# Substitutions in a nanobody against 5-hydroxyisourate hydrolase

The target is 5-hydroxyisourate hydrolase from the Terrabacteria group.

Target sequence: MADGRPTISTHVLDLATGDPAVGVDVALFRLADDGTPELVSELQTDDDGRIRDLLDGDELSPGEYQLAFDVGGYADEPDAFFQSAALALRISDAGRSYHVPLLLSPYGMSTYRGS

Starting nanobody, numbered sequentially: QVQLVESGGGLVQAGGSLRLSCAASGSTDGIAYMGWYRQAPGKQRELVAAIAPNGTPFYGDFVKGRFTISRGNAKNTVYLQMNSLSVEDTAVYYCAAGLDDEDNPQYSYWGQGTQVTVSS

Backbone model:
């Protein structure tokens, strides 16, 4: 947890290189009651490939979230096949943190709910 | 914190097969993937294959269906079956584990490498 508050975090691992994916743009949205996505944060993965607090200091609340990765911007290749990855998250228990890593390669991606 | 032990390299004739094995030990709970990278003299290290926690495999372009990565029963062991080997596959093959552990400053661990030599 960042500073002890429950939050949402990610870690992007670049399988092509075997290193963390540095500088990946990641946006978190929370859906309003009418289903409109409202931007919570827009951050970049750090030198470790991490964003430790996608709430950017805000408190976690239950709700529907969208987590979007700009993998096309990271790859910066004209012929890159994957341009973005987006995950819809349902958070019911706001008393804990959620870690959502992304394994990234030019031909495949995998995500899971981490510990 | 994580130790990787490779085996199975060696000399093989073109068209032949080899199977590489790698076992991870130590603080393995944070492993996000295990896989194989290779490096030939004067070339950059490149992905051969990796396997995600859910079993999803990833392959480098040059593999072209010739290699298969799999996980052993004890999740901390991975195998690389290499078929239809050619001289261009000659390299040192390194086992790697990528970590997703917020408390660990090291993000990847690498084995010592095992030589694969393909003769014509």
């Amino acid at each position: 947890m960042a500073d002890g508050r429950p939050t949402i975090s990610t870690h992007v691992l670049d399988l092509a290189t075997g290193d963390p994916a540095v500088g990946v743009d990641v946006a978190l949205f929370r859906l309003a009651d009418d289903g409109t996505p409202e931007l919570v944060s827009e951050l970049q993965t750090d030198d470790d490939g991490r964003i430790r607090d996608l709430l950017d200091g805000d408190e976690l609340s239950p709700g529907e979230y969208q987590l979007a990765f700009d993998v096309g911007g990271y790859a910066d290749e004209p012929d890159a096949f994957f341009q973005s990855a987006a995950l819809a998250l349902r958070i019911s228990d706001a008393g804990r943190s959620y870690h959502v890593p992304l394994l990234l390669s030019p031909y495949g991606m995998s995500t899971y709910r981490g510990s | 914190q994580v130790q990787l032990v490779e085996s199975g390299g060696g000399l093989v004739q073109a068209g032949g097969s080899l199977r590489l094995s790698c076992a991870a030990s130590g603080s393995t709970d944070g492993i996000a993937y295990m896989g194989w990278y290779r490096q030939a003299p004067g070339k950059q290290r490149e992905l051969v294959a990796a396997i995600a926690p859910n079993g999803t495999p990833f392959y480098g372009d040059f593999v072209k269906g010739r290699f298969t990565i799999s996980r052993g029963n004890a999740k901390n062991t991975v195998y690389l079956q290499m078929n239809s080997l050619s001289v261009e596959d000659t390299a040192v093959y390194y086992c790697a584990a990528g970590l997703d552990d917020e408390d660990n400053p090291q993000y990847s661990y690498w084995g010592q490498g095992t030589q694969v030599t393909v003769s014509s």

All structures and binding outcomes here are computed, not measured.

## Variant 1

How does D100T, in the nanobody's CDR3, compare with the starting design?

Prediction: It ranks lower, so the start remains the current lead. D100 hydrogen-bonds to target H11 and H99 and forms a salt bridge with target R50. Threonine bonds to target Y112 and, through its backbone, H99, which apparently cannot make up for the missing carboxylate.

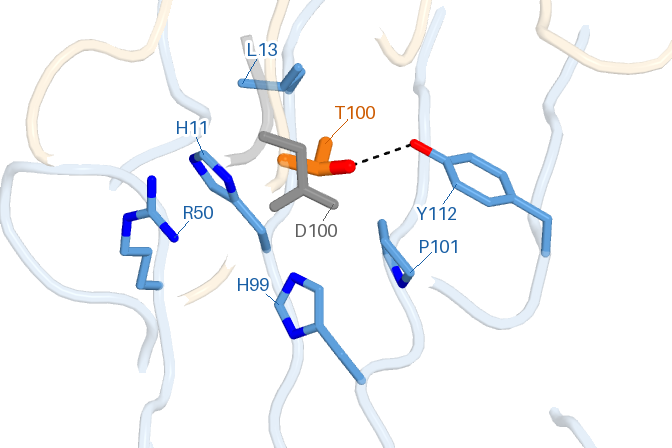
D100T (old side chain gray, new orange) with target H11, L13, R50, H99, P101 and Y112 (blue). Only one of the repeated predictions is pictured each time, with dashes for its possible hydrogen bonds; the text follows the consensus of the predictions, so the two can differ.

## Variant 2

What does Y33K do in CDR1?

Prediction: It scores far below the current lead. Y33 rests against target L13, L15 and L103, a hydrophobic patch that probably suits a charged lysine poorly. The variant cannot be placed reliably, so its contacts are unknown.

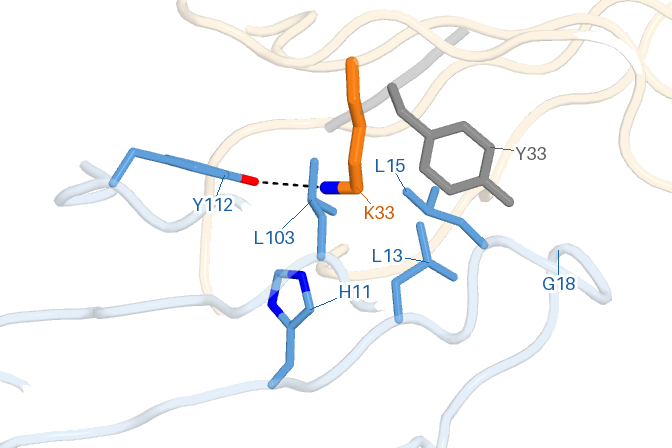
Y33K with target residues including L13, L15 and L103.

## Variant 3

What if Y33S in CDR1 joins D100L and E102Q in CDR3?

Prediction: The calculation strongly disfavors the combination and yields no dependable binding geometry. The substitutions remove the ring covering the target's leucines and the charges that pair with target R50 and R52. Any of these losses could contribute.

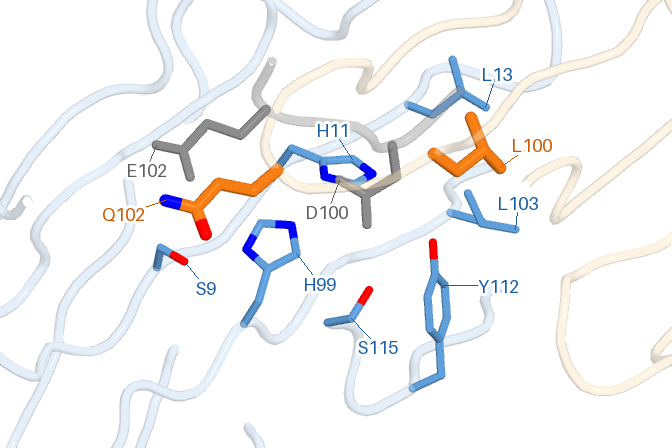
D100L and E102Q with target residues including H11, H99 and Y112.

## Variant 4

How does F58E, in CDR2, fare?

Prediction: By the model, it is less likely to bind. F58 lies against target L15, G108, M109 and S110. Glutamate hydrogen-bonds to target S105 and the G108 backbone but packs only against G108, suggesting that nonpolar coverage matters more here than added polar bonds.

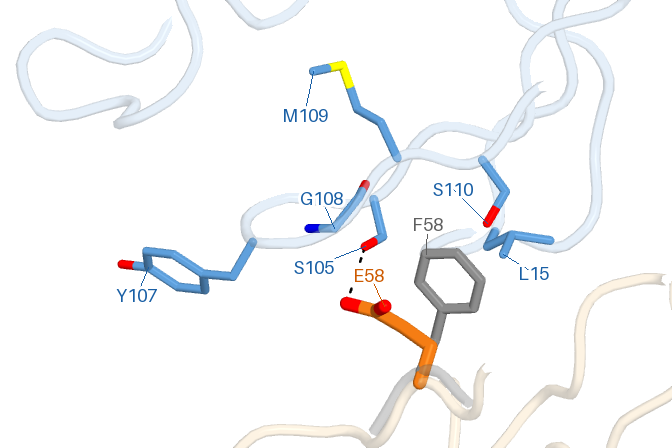
F58E with target L15, S105, Y107, G108, M109 and S110.

## Variant 5

What follows from A32V and Y33F in CDR1, together with F58M?

Prediction: This variant ranks lower. V32 gains packing against target Y112, and F33 still covers the leucines, while M58 keeps target L15 and G108 but loses M109 and S110. That loss is a plausible cause, though no substitution is tested alone.

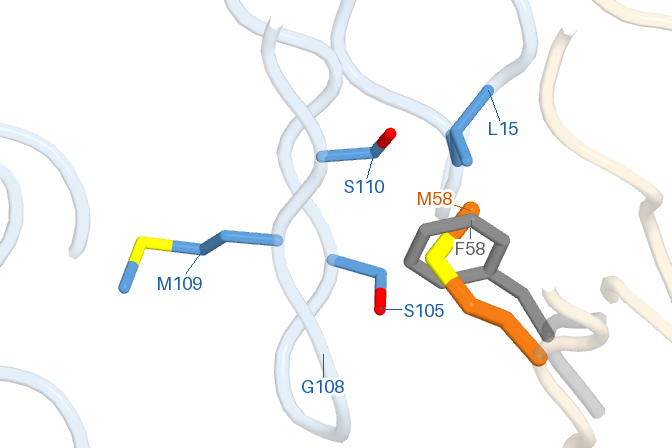
F58M with target L15, S105, G108, M109 and S110.

## Variant 6

What is the effect of Q106R in CDR3?

Prediction: It scores about level with the current lead and is not kept. Neither glutamine nor arginine makes lasting contact with the target, so the added charge seems to have no partner.

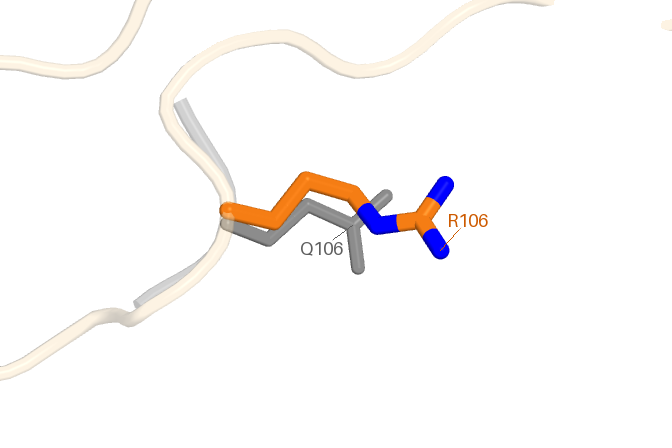
Q106R, with no target residue near enough to draw.

## Variant 7

Where does F58L rank?

Prediction: It falls below the current lead. Of the target residues under the ring, leucine retains only G108. Binder Y37 and A50 also lose their packing against target G18 and L15, respectively. Hydrophobicity alone seems insufficient without the breadth of phenylalanine.

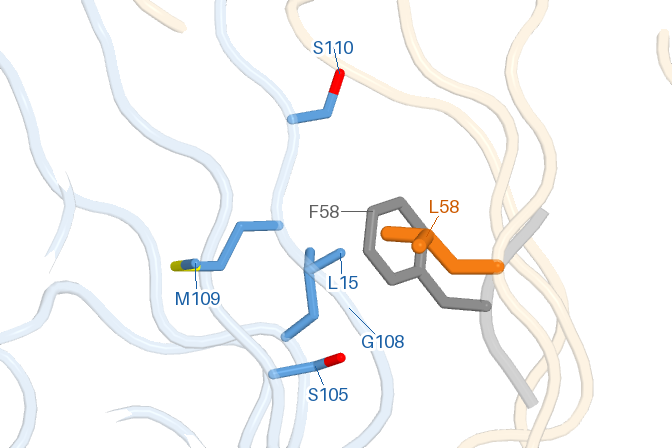
F58L with target L15, S105, G108, M109 and S110.

## Variant 8

How do A32G and Y33F perform alongside S108R in CDR3?

Prediction: The calculation disfavors them. G32 only grazes target Y112, F33 keeps the leucine contacts, and R108 turns serine's marginal contact into a bond to the target's G18 backbone and a salt bridge with D19. Binder D100, however, loses target H11 and R50, which may outweigh those gains. Which substitution is responsible is unresolved.

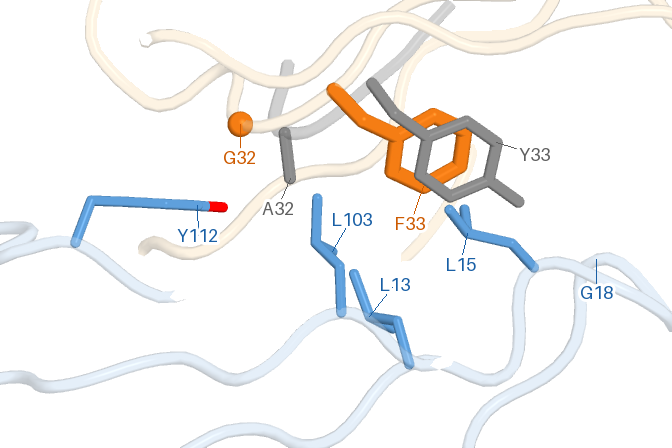
Y33F and A32G with target L13, L15, G18, L103 and Y112.

## Variant 9

What happens with D101Q in CDR3?

Prediction: The ranking is essentially unchanged, and D101 stays. Both residues bond to target R50 through their own backbone, which probably makes the side chain less important.

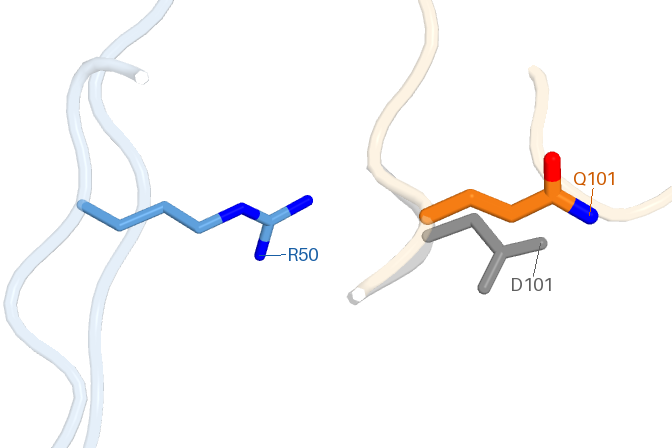
D101Q with target R50.

## Variant 10

How does the model judge D100H?

Prediction: It scores below the current lead. Histidine leans on target Y112 and gives up aspartate's contacts with target H11, R50, H99 and P101. The binder shifts, with its R45 reaching target D19 and its Y33 leaving target L15. A bulkier, mostly neutral ring appears to fit this polar site poorly.

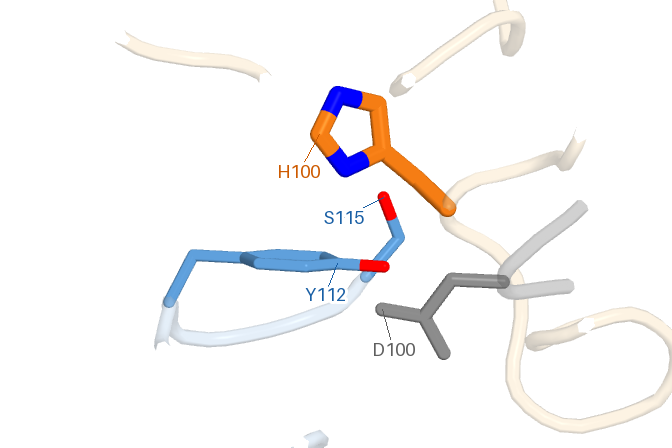
D100H, with the old binder overlaid on the new pose, beside target Y112 and S115.

## Variant 11

What does P53V do in CDR2?

Prediction: It ranks higher and becomes the current lead. Valine sits against target Y112, as proline does. Nearby, binder N54 gains a hydrogen bond to target S110 and binder T56 packs against that serine, although binder A50 loses target L15. Removing proline's backbone constraint may let the loop settle closer.

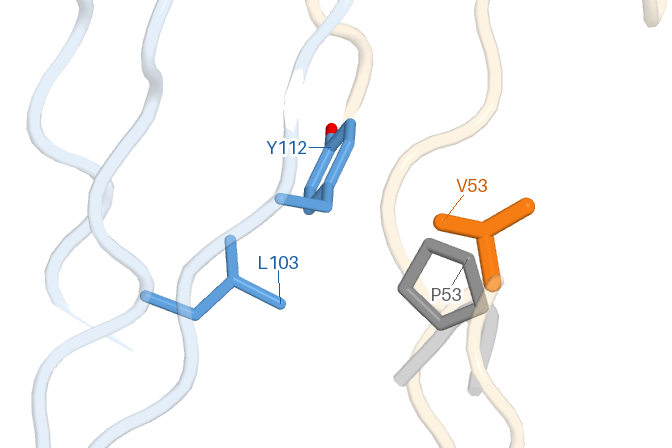
P53V with target L103 and Y112.

## Variant 12

How does Y107S, in the binder's CDR3, fare?

Prediction: The calculation favors it, and it joins P53V in the current lead. Tyrosine lies against target D19 and P20. Serine keeps P20 and hydrogen-bonds to target H11 and D48, including the D48 backbone, while binder Y33 gains a bond to the target's G18 backbone. The shorter side chain probably brings a hydroxyl to partners that tyrosine misses.

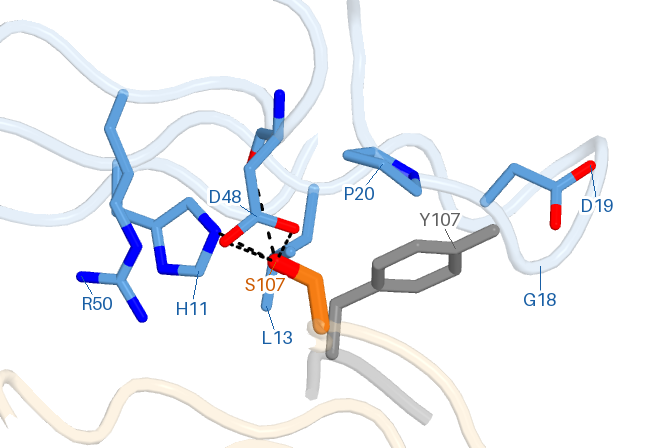
Y107S with target residues including H11, D19, P20 and D48.

## Variant 13

What if the same position undergoes S107T?

Prediction: The two rank about equally, so serine stays. Threonine keeps the bonds to target H11 and the D48 backbone and adds packing against target H11 and L13. The bond to the D48 side chain disappears, as does that from binder Y33 to target G18, so gains and losses may cancel.

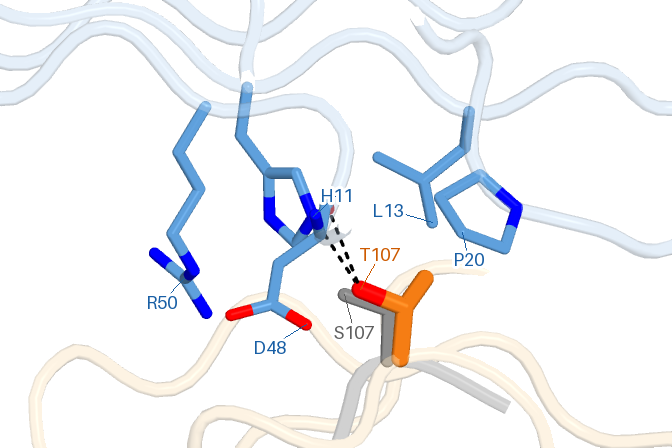
S107T with target H11, L13, P20, D48 and R50.

## Variant 14

How does Q106R perform in the current lead?

Prediction: It again scores about the same and is left out. Glutamine and arginine both merely brush target D48, and no salt bridge forms.

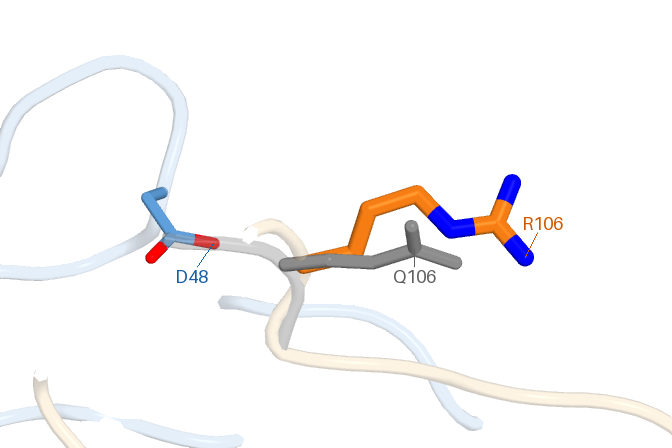
Q106R with target D48.

## Variant 15

What comes of T56D and P57T in CDR2, with L99Q in CDR3?

Prediction: By the model, this variant is more likely to bind, and all three substitutions enter the current lead. D56 packs against and hydrogen-bonds to target S110, which T56 has only grazed since variant 12. Position 57 still lacks stable contact, and position 99 remains peripheral to target H11 and R50. The backbone bond to R50 passes from binder D101 to D100. D56 offers the most visible explanation, but its effect is not isolated.

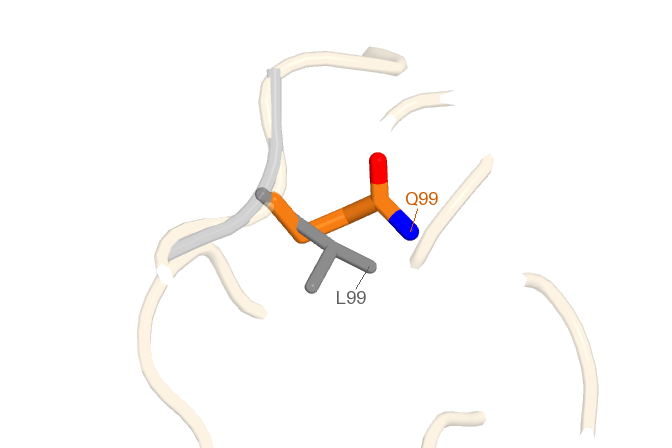
L99Q, with no target residue near enough to draw.

## Variant 16

Where does Y33R rank?

Prediction: It ranks far lower than the current lead. Arginine preserves the bond to the target's G18 backbone and the packing against L15 and L103, but loses L13. As with lysine, placing a charge on the leucine patch is probably costly.

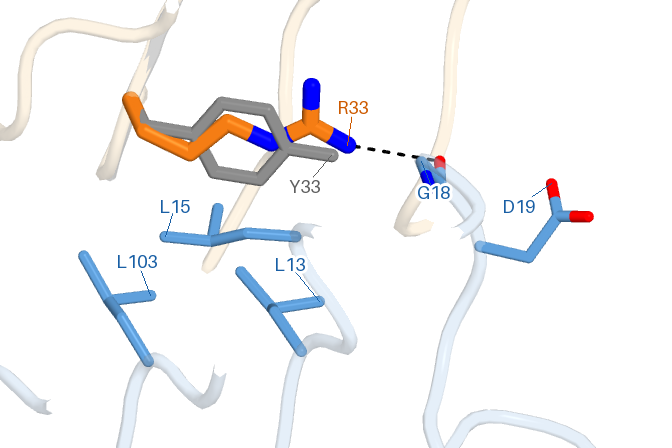
Y33R with target L13, L15, G18, D19 and L103.

## Variant 17

What is the effect of D100G?

Prediction: The calculation disfavors it. In the current lead, D100 bonds to target H11, H99, Y112 and R50 and touches P101. Glycine offers only a backbone bond to H99, and binder E102 loses its salt bridge with target R52. New backbone bonds from neighboring binder residues apparently do not compensate.

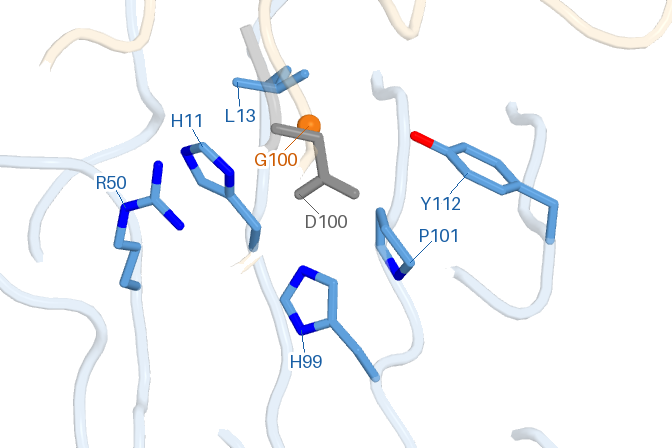
D100G with target H11, L13, R50, H99, P101 and Y112.

## Variant 18

How does D100K compare with the current lead?

Prediction: It scores far below. Lysine rests against target P101 and Y112 and makes a backbone bond to H99, but aspartate's side-chain bonds vanish. Binder E102 loses target R52, and binder S107 loses a bond to target D48. A positive charge near target R50 may explain why lysine fares worse than glycine.

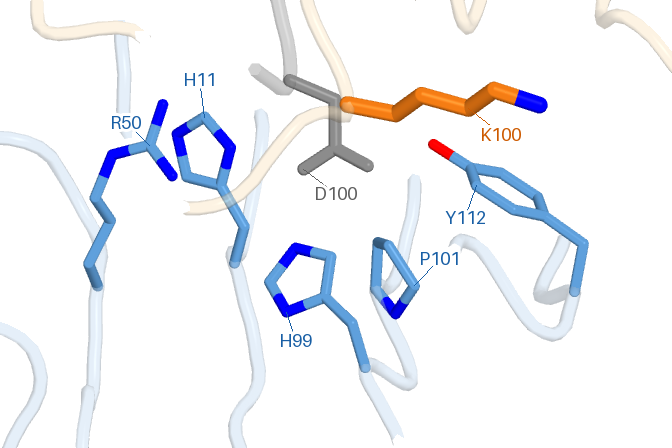
D100K with target H11, R50, H99, P101 and Y112.

## What the target wants from a binder

The best design is variant 15, which carries P53V, T56D, P57T, L99Q and Y107S. It ranks far above the start, and its interface is predicted with confidence.

Final sequence: QVQLVESGGGLVQAGGSLRLSCAASGSTDGIAYMGWYRQAPGKQRELVAAIAVNGDTFYGDFVKGRFTISRGNAKNTVYLQMNSLSVEDTAVYYCAAGQDDEDNPQSSYWGQGTQVTVSS

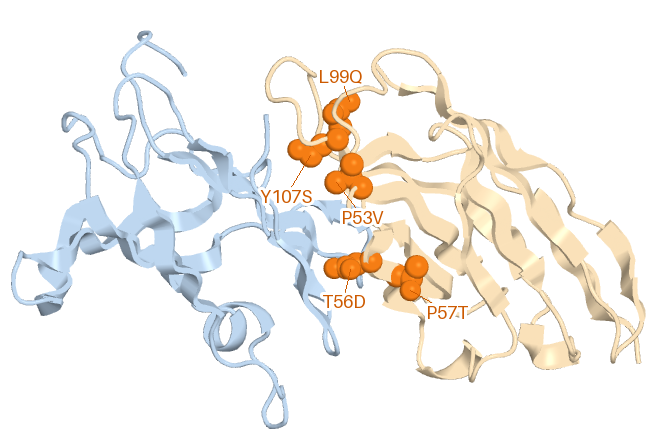
The final complex, with the target pale blue, the binder pale orange and side chains that differ from the start as orange spheres.

The predictions favor aromatic cover for the target's leucines: binder Y33 over L13, L15 and L103, and binder F58 across L15 and the strand from G108 to S110. In CDR3 they favor aspartate at 100, facing target H11 and H99, and a small hydroxyl side chain at 107, either serine or threonine, facing target H11 and D48. Binder E102 pairs with target R52, though it is never changed alone.

In CDR2, the calculation prefers valine to proline at 53, and hydrogen bonds from binder N54 and D56 to target S110 accompany higher rankings. Binder positions 101 and 106 tolerate the substitutions tried.

The predictions weigh most heavily against a positive charge at binder position 33 or 100. They also disfavor trading D100 for threonine, histidine or glycine, or F58 for leucine or glutamate, even where new hydrogen bonds appear.